The site on this bacterial HTH arsR-type domain-containing protein poses a mixed chemical problem. Proline, leucine and aromatic side chains lie among charged residues and exposed loop backbone, so a binder has to cover the nonpolar surface without leaving the polar groups beside it short of partners. The binder here is a nanobody, and each chain is numbered sequentially, not by an antibody scheme. All structures and binding effects are computed; nothing has been measured.

Target: MRRIVLEERARILRALGTGSRMQILEILKAGPLEVGALAQQIDISQSAVSQHLKVLKELNLVSDRRRSYFIYYSLNPQEFARLEEMMMAVCRISSERSLRRVRRERLSALRDQLKAELERVQQALSMLKEEEEA

Starting nanobody, the first lead: QVQLVESGGGLVQPGGSLRLSCAASGSIYIPNRMGWYRQAPGEQRESVASMNIVGITAYADSVKGRFTISRDNAKNTVALQMNSLKPEDTAVYYCHALLEVGGDIYDYWGQGTQVTVSS

Predicted starting complex, target first:
């Protein structure tokens, strides 16, 4: 793995490790938006939103477009596709046997979680039935 | 060119209600967002409410619980139900649409409709 690739991955991951920047990206998934509207949805100042957008733009994760009264920011879909590939490469392990075991363990944990939730719902319904009969 | 036609503004007493309506014409695309901005004299234009193409809404804190946005994507229309109106809601209200087509962003604005909340 070339050092330049690893350094670029680390830079992107550091930038994404900020809660406010993740919130901005999540909001922009619903379409373009200007700084004022973003600040209204996030509990930080417009100047803080602008600083986060500057970082995201330097990483090519968002682009800006100046129109009428506002600058609109939108996600760059090609860069998010590259980000998805990068995350898969970061998480990749070399063994199919290891991957199948991890997948089985995840599915078993999900099954246990759903089973526990089903039992809680069934108990709540039984308690409501007992109250009606009392 | 997309044209936005607003209606429903006017004068109302505090605590009253108004319903704003806006229709977009001249586009074969459904806008990514439609919504409302407002501007009081001497202030900057600010977002009030918006709804994206899948129905996710956003509201300014000052109007949450009082205003309700609705959207009909088939007709490219958006409406704003404004309840429990306050004098600070007095402003010109602008219909707004954003289209993202081919990697470009197009914004469109109505001419504005005056909302006045006064006793």

## Mutant 1: R33W/V101L

R33W/V101L is predicted to be harmless, with affinity about unchanged. In the binder's CDR1, R33 rests against target L33, and tryptophan simply takes over that contact. Position 101 in CDR3 has no lasting contact as either valine or leucine. The starting design remains the current lead.

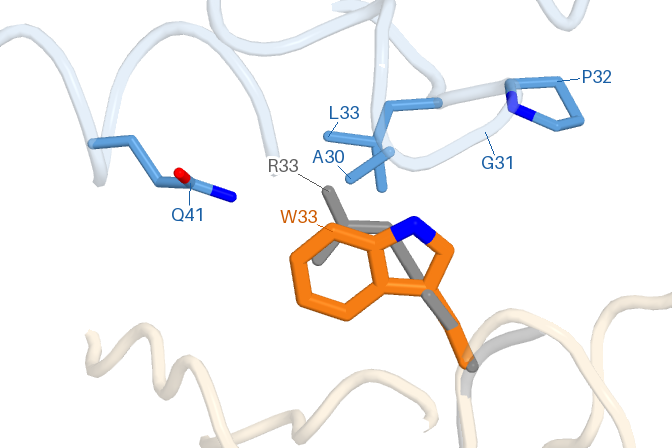
R33W near target A30, G31, P32 and L33, with the old binder overlaid on the new pose (old side chain gray, new orange, target blue). The close-ups each come from a single predicted structure, whose polar contacts are dashed; the text follows the consensus of the predictions, so the two can differ.

## Mutant 2: I105F/D107R

Predicted affinity falls sharply with I105F/D107R. In the lead's CDR3, I105 lies against target P32, R65 and Y72, while D107 touches target R67 and hydrogen-bonds to S68 and Y72. The mutant cannot be placed reliably on the target. Phenylalanine may be too bulky, or the new arginine may be repelled by target R67.

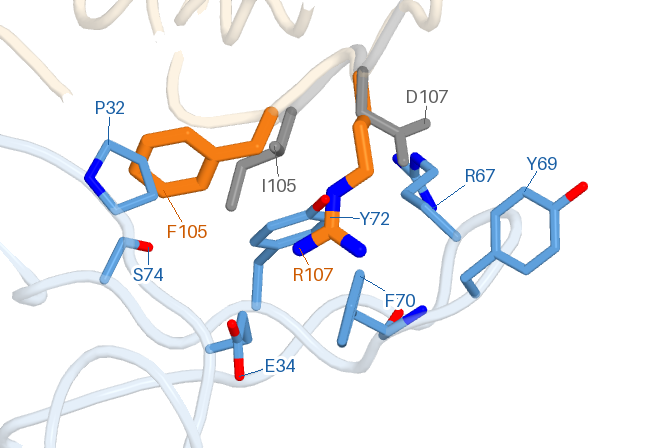
I105F/D107R overlaid on the earlier pose, near target P32, R67, F70 and Y72.

## Mutant 3: I53S/V54T/V101L

I53S/V54T/V101L is predicted to bind more tightly and becomes the current lead. The CDR2 swaps at 53 and 54 replace hydrophobic side chains with small polar ones, but neither they nor CDR3 position 101 steadily touch the target, before or after. Elsewhere, binder Y37 gains packing against target E34, and binder D107 loses its hydrogen bond to target S68. These contacts do not readily explain the gain.

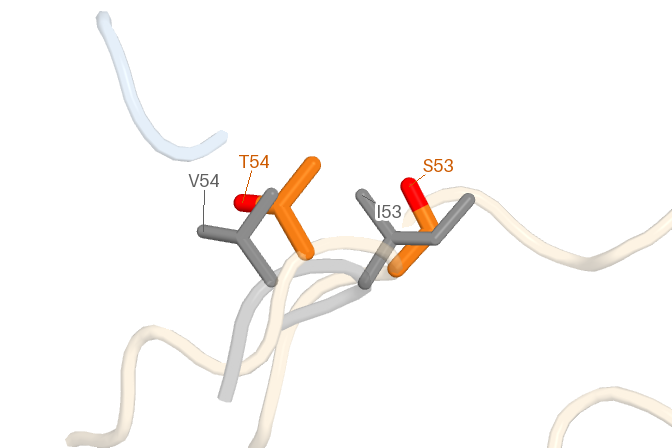
I53S and V54T, with no target residue near enough to draw.

## Mutant 4: N32F/H96I

N32F/H96I is expected to reduce affinity greatly. In CDR1, phenylalanine settles against target G31 and P32, where asparagine only grazes A30 and P32. In CDR3, however, isoleucine gives up the hydrogen bond and most of the packing that H96 makes with target Y72, and binder I105 also loses that ring. The losses at Y72 probably outweigh the added CDR1 contact.

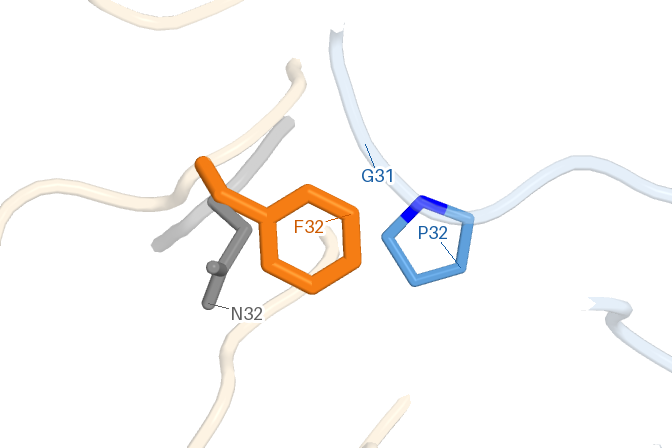
N32F beside target G31 and P32.

## Mutant 5: I56W/A58L

Predicted affinity rises with I56W/A58L, and both CDR2 swaps join the current lead. W56 reaches target A30, whereas I56 has no steady partner. L58 keeps alanine's contact with target Q41 and extends to target L33, and binder Y59 gains a backbone hydrogen bond to Q41. The larger side chains plausibly cover more nonpolar surface, though their contributions cannot be separated.

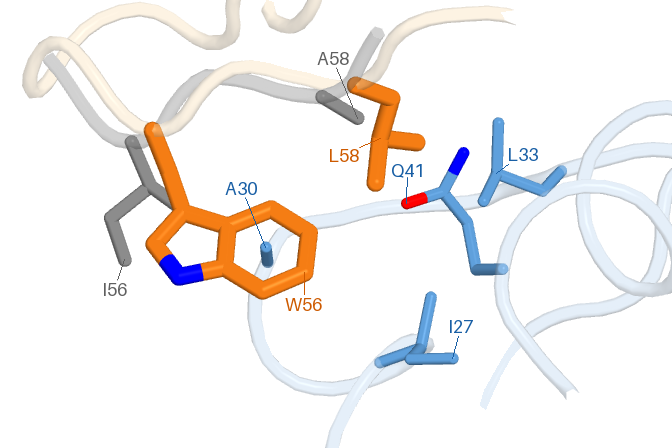
I56W/A58L with target I27, A30, L33 and Q41.

## Mutant 6: L58S/L98K/D104I

L58S/L98K/D104I is predicted to be very harmful. In the current lead, L58 covers target L33 and Q41, CDR3 residue L98 sits on target P32 and Y72, and D104 forms salt bridges with target R65 and R67. No dependable complex emerges for the mutant. It puts polar groups at packing positions and removes the acid that pairs with the arginines, and any of these could be responsible.

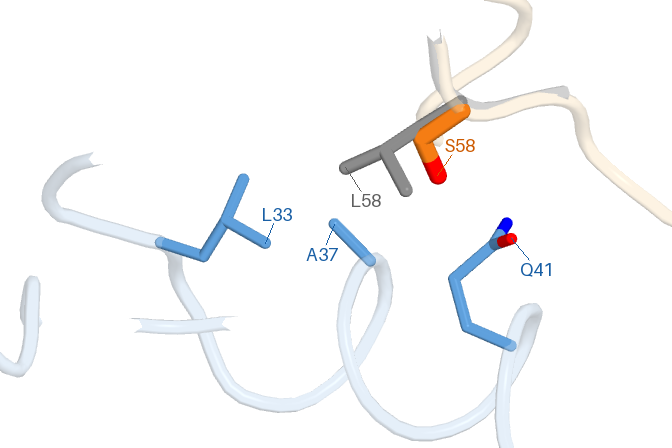
L58S overlaid on the earlier pose, near target L33, A37 and Q41.

## Mutant 7: R33K/Y59R

R33K/Y59R is predicted to bind more weakly. Binder R33 leans on target L33 and, in this lead, hydrogen-bonds to the A30 backbone. Lysine bonds to the target's P32 backbone instead and loses the packing, which may account for the drop. In CDR2, R59 keeps the backbone hydrogen bond to target Q41, although its added charge could also matter.

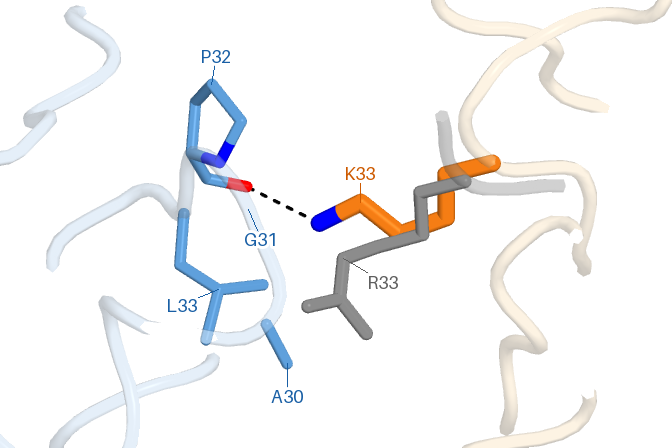
R33K beside target A30, G31, P32 and L33.

## Mutant 8: L58I/I105K

With L58I/I105K, predicted affinity falls steeply, and the mutant's placement is uncertain. Lysine brings a positive charge to where binder I105 meets target P32, Y72 and the already positive R65, a likely mismatch. Isoleucine at 58 branches closer to the backbone than leucine and might also fit target L33 and Q41 less well.

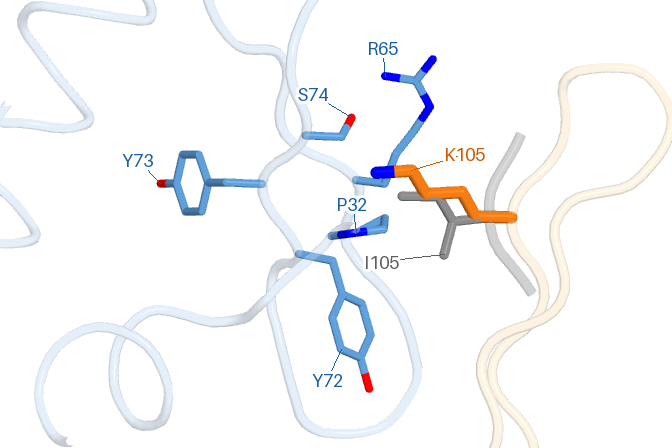
I105K overlaid on the earlier pose, near target P32, R65 and Y72.

## Mutant 9: L98F/G103T

L98F/G103T is predicted to bind far more weakly. Both CDR3 positions keep their contacts, 98 with target P32 and Y72, and 103 through its backbone with target R65. The losses are elsewhere: binder D104 loses its salt bridge to R65, and binder Y37 and E100 no longer pack against target E34 and P32, respectively. The added bulk may push neighbouring residues out of position.

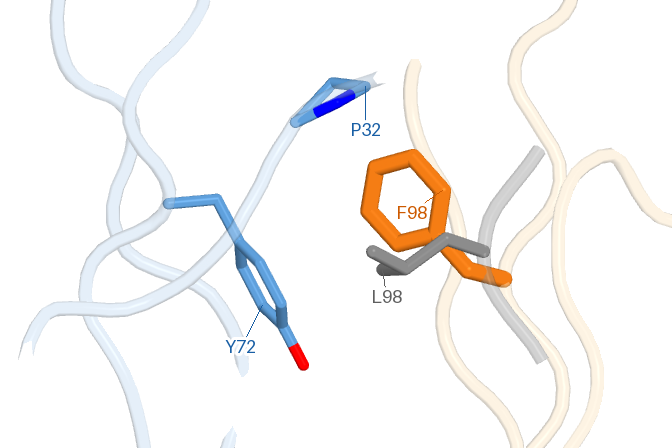
L98F against target P32 and Y72.

## Mutant 10: R33W/W56L

R33W/W56L is expected to enhance affinity and is carried forward as the current lead. Binder R33 contacts target L33 and the A30 backbone, whereas W33 lies along A30, G31, P32 and L33 and hydrogen-bonds to the P32 backbone. An indole suits such a stretch, offering a flat face and an NH donor. Binder L56 only brushes the A30 that W56 covered.

R33W brings no predicted gain in mutant 1, where it touches only target L33. Its value may therefore depend on the surrounding CDR2 residues, and W56L may share the credit.

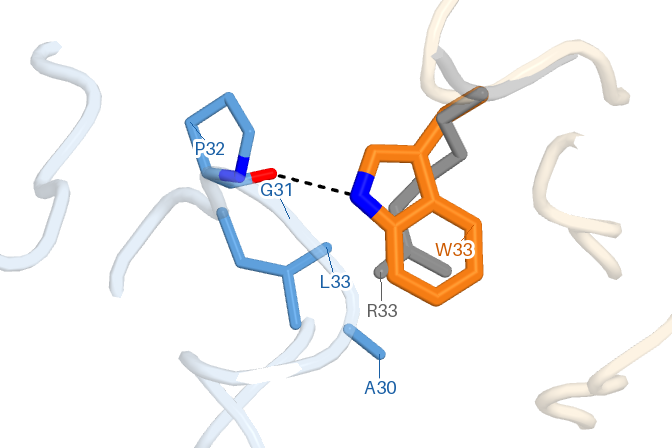
R33W alongside target A30, G31, P32 and L33.

## Mutant 11: L56D/I105Y

A large fall in predicted affinity follows L56D/I105Y, with no trustworthy placement on the target. Binder L56 has little contact to lose, so suspicion rests more on position 105, where tyrosine may not fit among target P32, R65 and Y72. A cost from the new charge at 56 cannot be excluded.

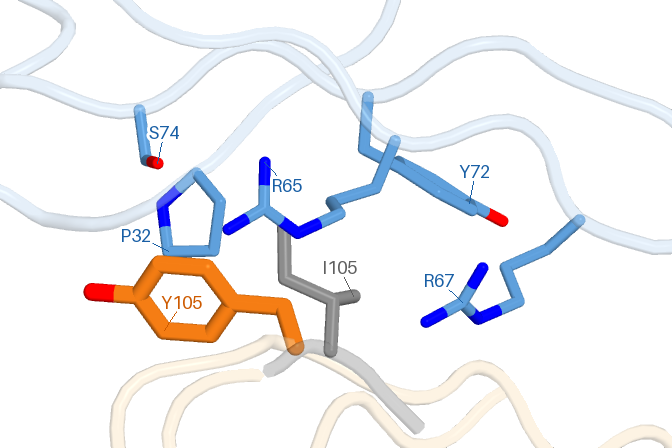
I105Y overlaid on the earlier pose, near target P32, R65, R67 and Y72.

## Mutant 12: H96M/L98W

H96M/L98W is predicted to be strongly harmful. Both original CDR3 residues press against target Y72, and L98 also meets target P32. The new contacts are too uncertain to read, but methionine cannot replace histidine's hydrogen bond, and tryptophan probably overfills the leucine's space.

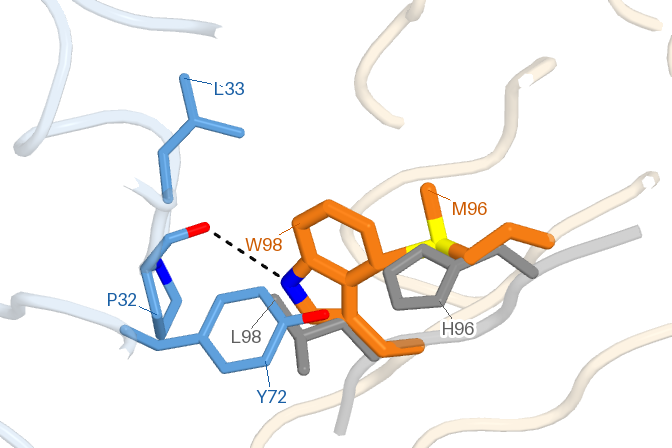
H96M/L98W with target P32, L33 and Y72.

## Mutant 13: L56H/H96P

L56H/H96P is expected to reduce affinity severely. Binder position 56 trades a faint touch on target A30 for one on Q41, while proline at 96 loses hold of target Y72. The nearby loops readjust: binder N32 gains contact with target A30 and G31, but W33 lets go of target P32 and N52 exchanges its hydrogen bond to A30 for packing. H96 may thus help seat the other loops as well as engage Y72.

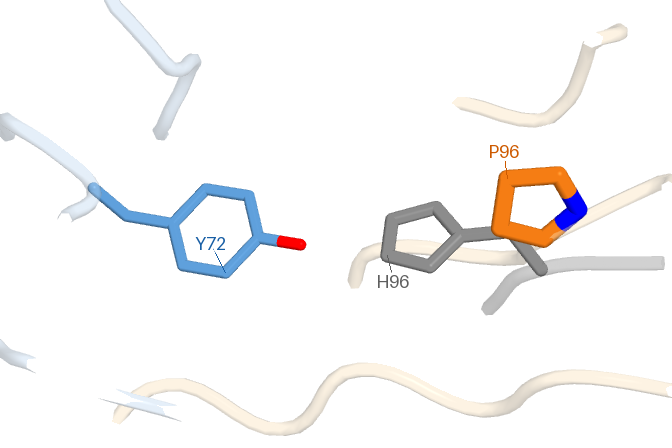
H96P near target Y72.

## Mutant 14: N32Y/G103Y

Predicted affinity falls with N32Y/G103Y. Binder N32 touches only target P32 in the current lead, and tyrosine adds packing on A30 and G31 plus a hydrogen bond to the A30 backbone. Y103 keeps the backbone bond to target R65, and binder L56 and I105 gain packing on target A30 and R67. Yet binder W33, E100 and I105 all lose their packing on P32, suggesting that the new contacts displace more valuable ones.

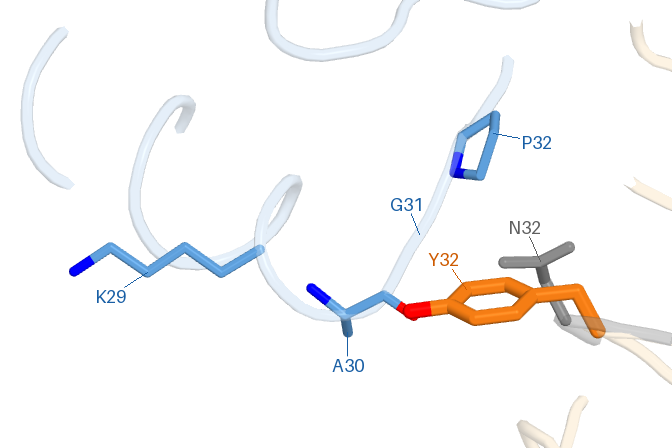
N32Y beside target K29, A30, G31 and P32.

## Mutant 15: L98W/E100D

L98W/E100D is predicted to bind much more weakly, and no clear binding geometry results. In the current lead, CDR3 residue E100 lies against target P32 and hydrogen-bonds to target S74. Aspartate keeps the charge but may be too short to do both, while tryptophan at 98 again risks crowding target P32 and Y72.

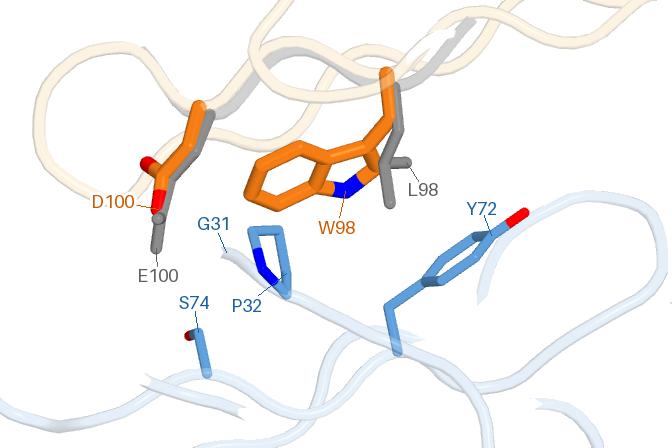
L98W/E100D overlaid on the earlier pose, near target P32, Y72 and S74.

## Mutant 16: W33V/E100D

W33V/E100D is predicted to be highly harmful, leaving the binder's position unresolved. Valine is probably too small to span target A30 through L33, and its side chain cannot donate a hydrogen bond. The shorter acid at 100 may also miss target S74. Both swaps alter partners of target P32, so neither can be blamed alone.

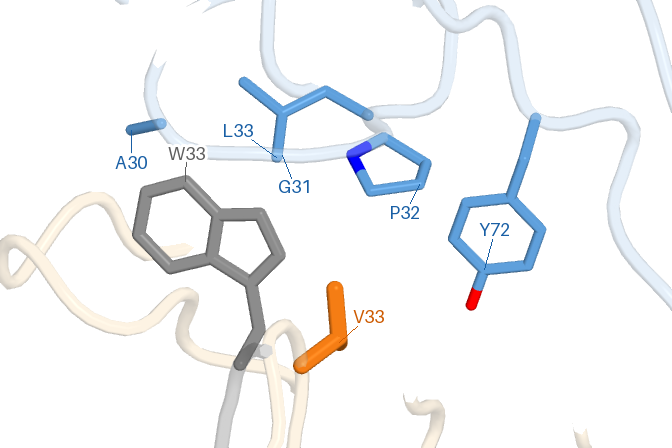
W33V with target A30, G31, P32, L33 and Y72.

## Mutant 17: L98Y/E100N

L98Y/E100N is expected to reduce affinity substantially, and its modelled complex is unreliable. Tyrosine puts a large ring where binder L98 fits against target P32 and Y72. Asparagine is shorter than E100 and uncharged, so it may not hold both target P32 and S74.

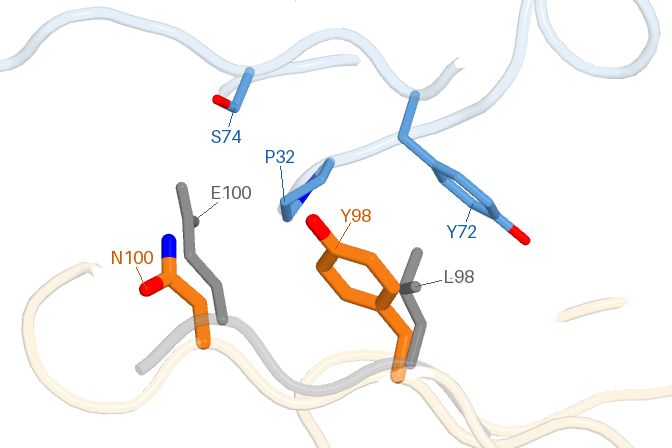
L98Y/E100N near target P32, Y72 and S74.

## The resulting design

The best design overall is mutant 10, which differs from the start by R33W/I53S/V54T/I56L/A58L/V101L. It is predicted to bind far more tightly than the starting nanobody, with moderate confidence in the modelled interface.

Final sequence: QVQLVESGGGLVQPGGSLRLSCAASGSIYIPNWMGWYRQAPGEQRESVASMNSTGLTLYADSVKGRFTISRDNAKNTVALQMNSLKPEDTAVYYCHALLELGGDIYDYWGQGTQVTVSS

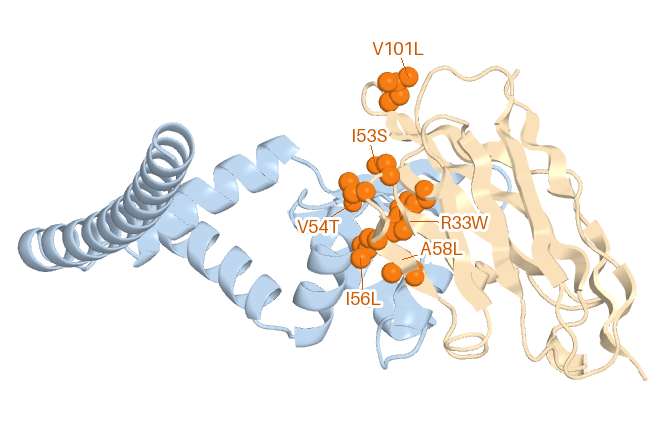
The whole final complex, with the target pale blue, the binder pale orange and side chains that differ from the start as orange spheres.

## What the target wants

The predictions favor keeping the CDR3 contacts around target P32 and Y72: a hydrogen-bonding histidine at 96, medium aliphatic side chains at 98 and 105, and a glutamate at 100 long enough to reach target S74. Binder G103, D104 and D107 supply backbone and acidic partners for target R65 and R67. Framework residues Y37, R45, S47 and W109 also contact the target, but no swap tests them.

Outside CDR3, the predictions favor tryptophan at 33 along the target's A30 to L33 stretch, combined with leucines at 56 and 58 and small polar residues at 53 and 54. They disfavor mutants with aromatic rings or lysine at 98 or 105, a replacement for H96, a shorter residue at 100, a lost acid at 104 or 107, or more bulk at 32 or 103. Because every mutant combines swaps, these preferences are inferences about individual positions.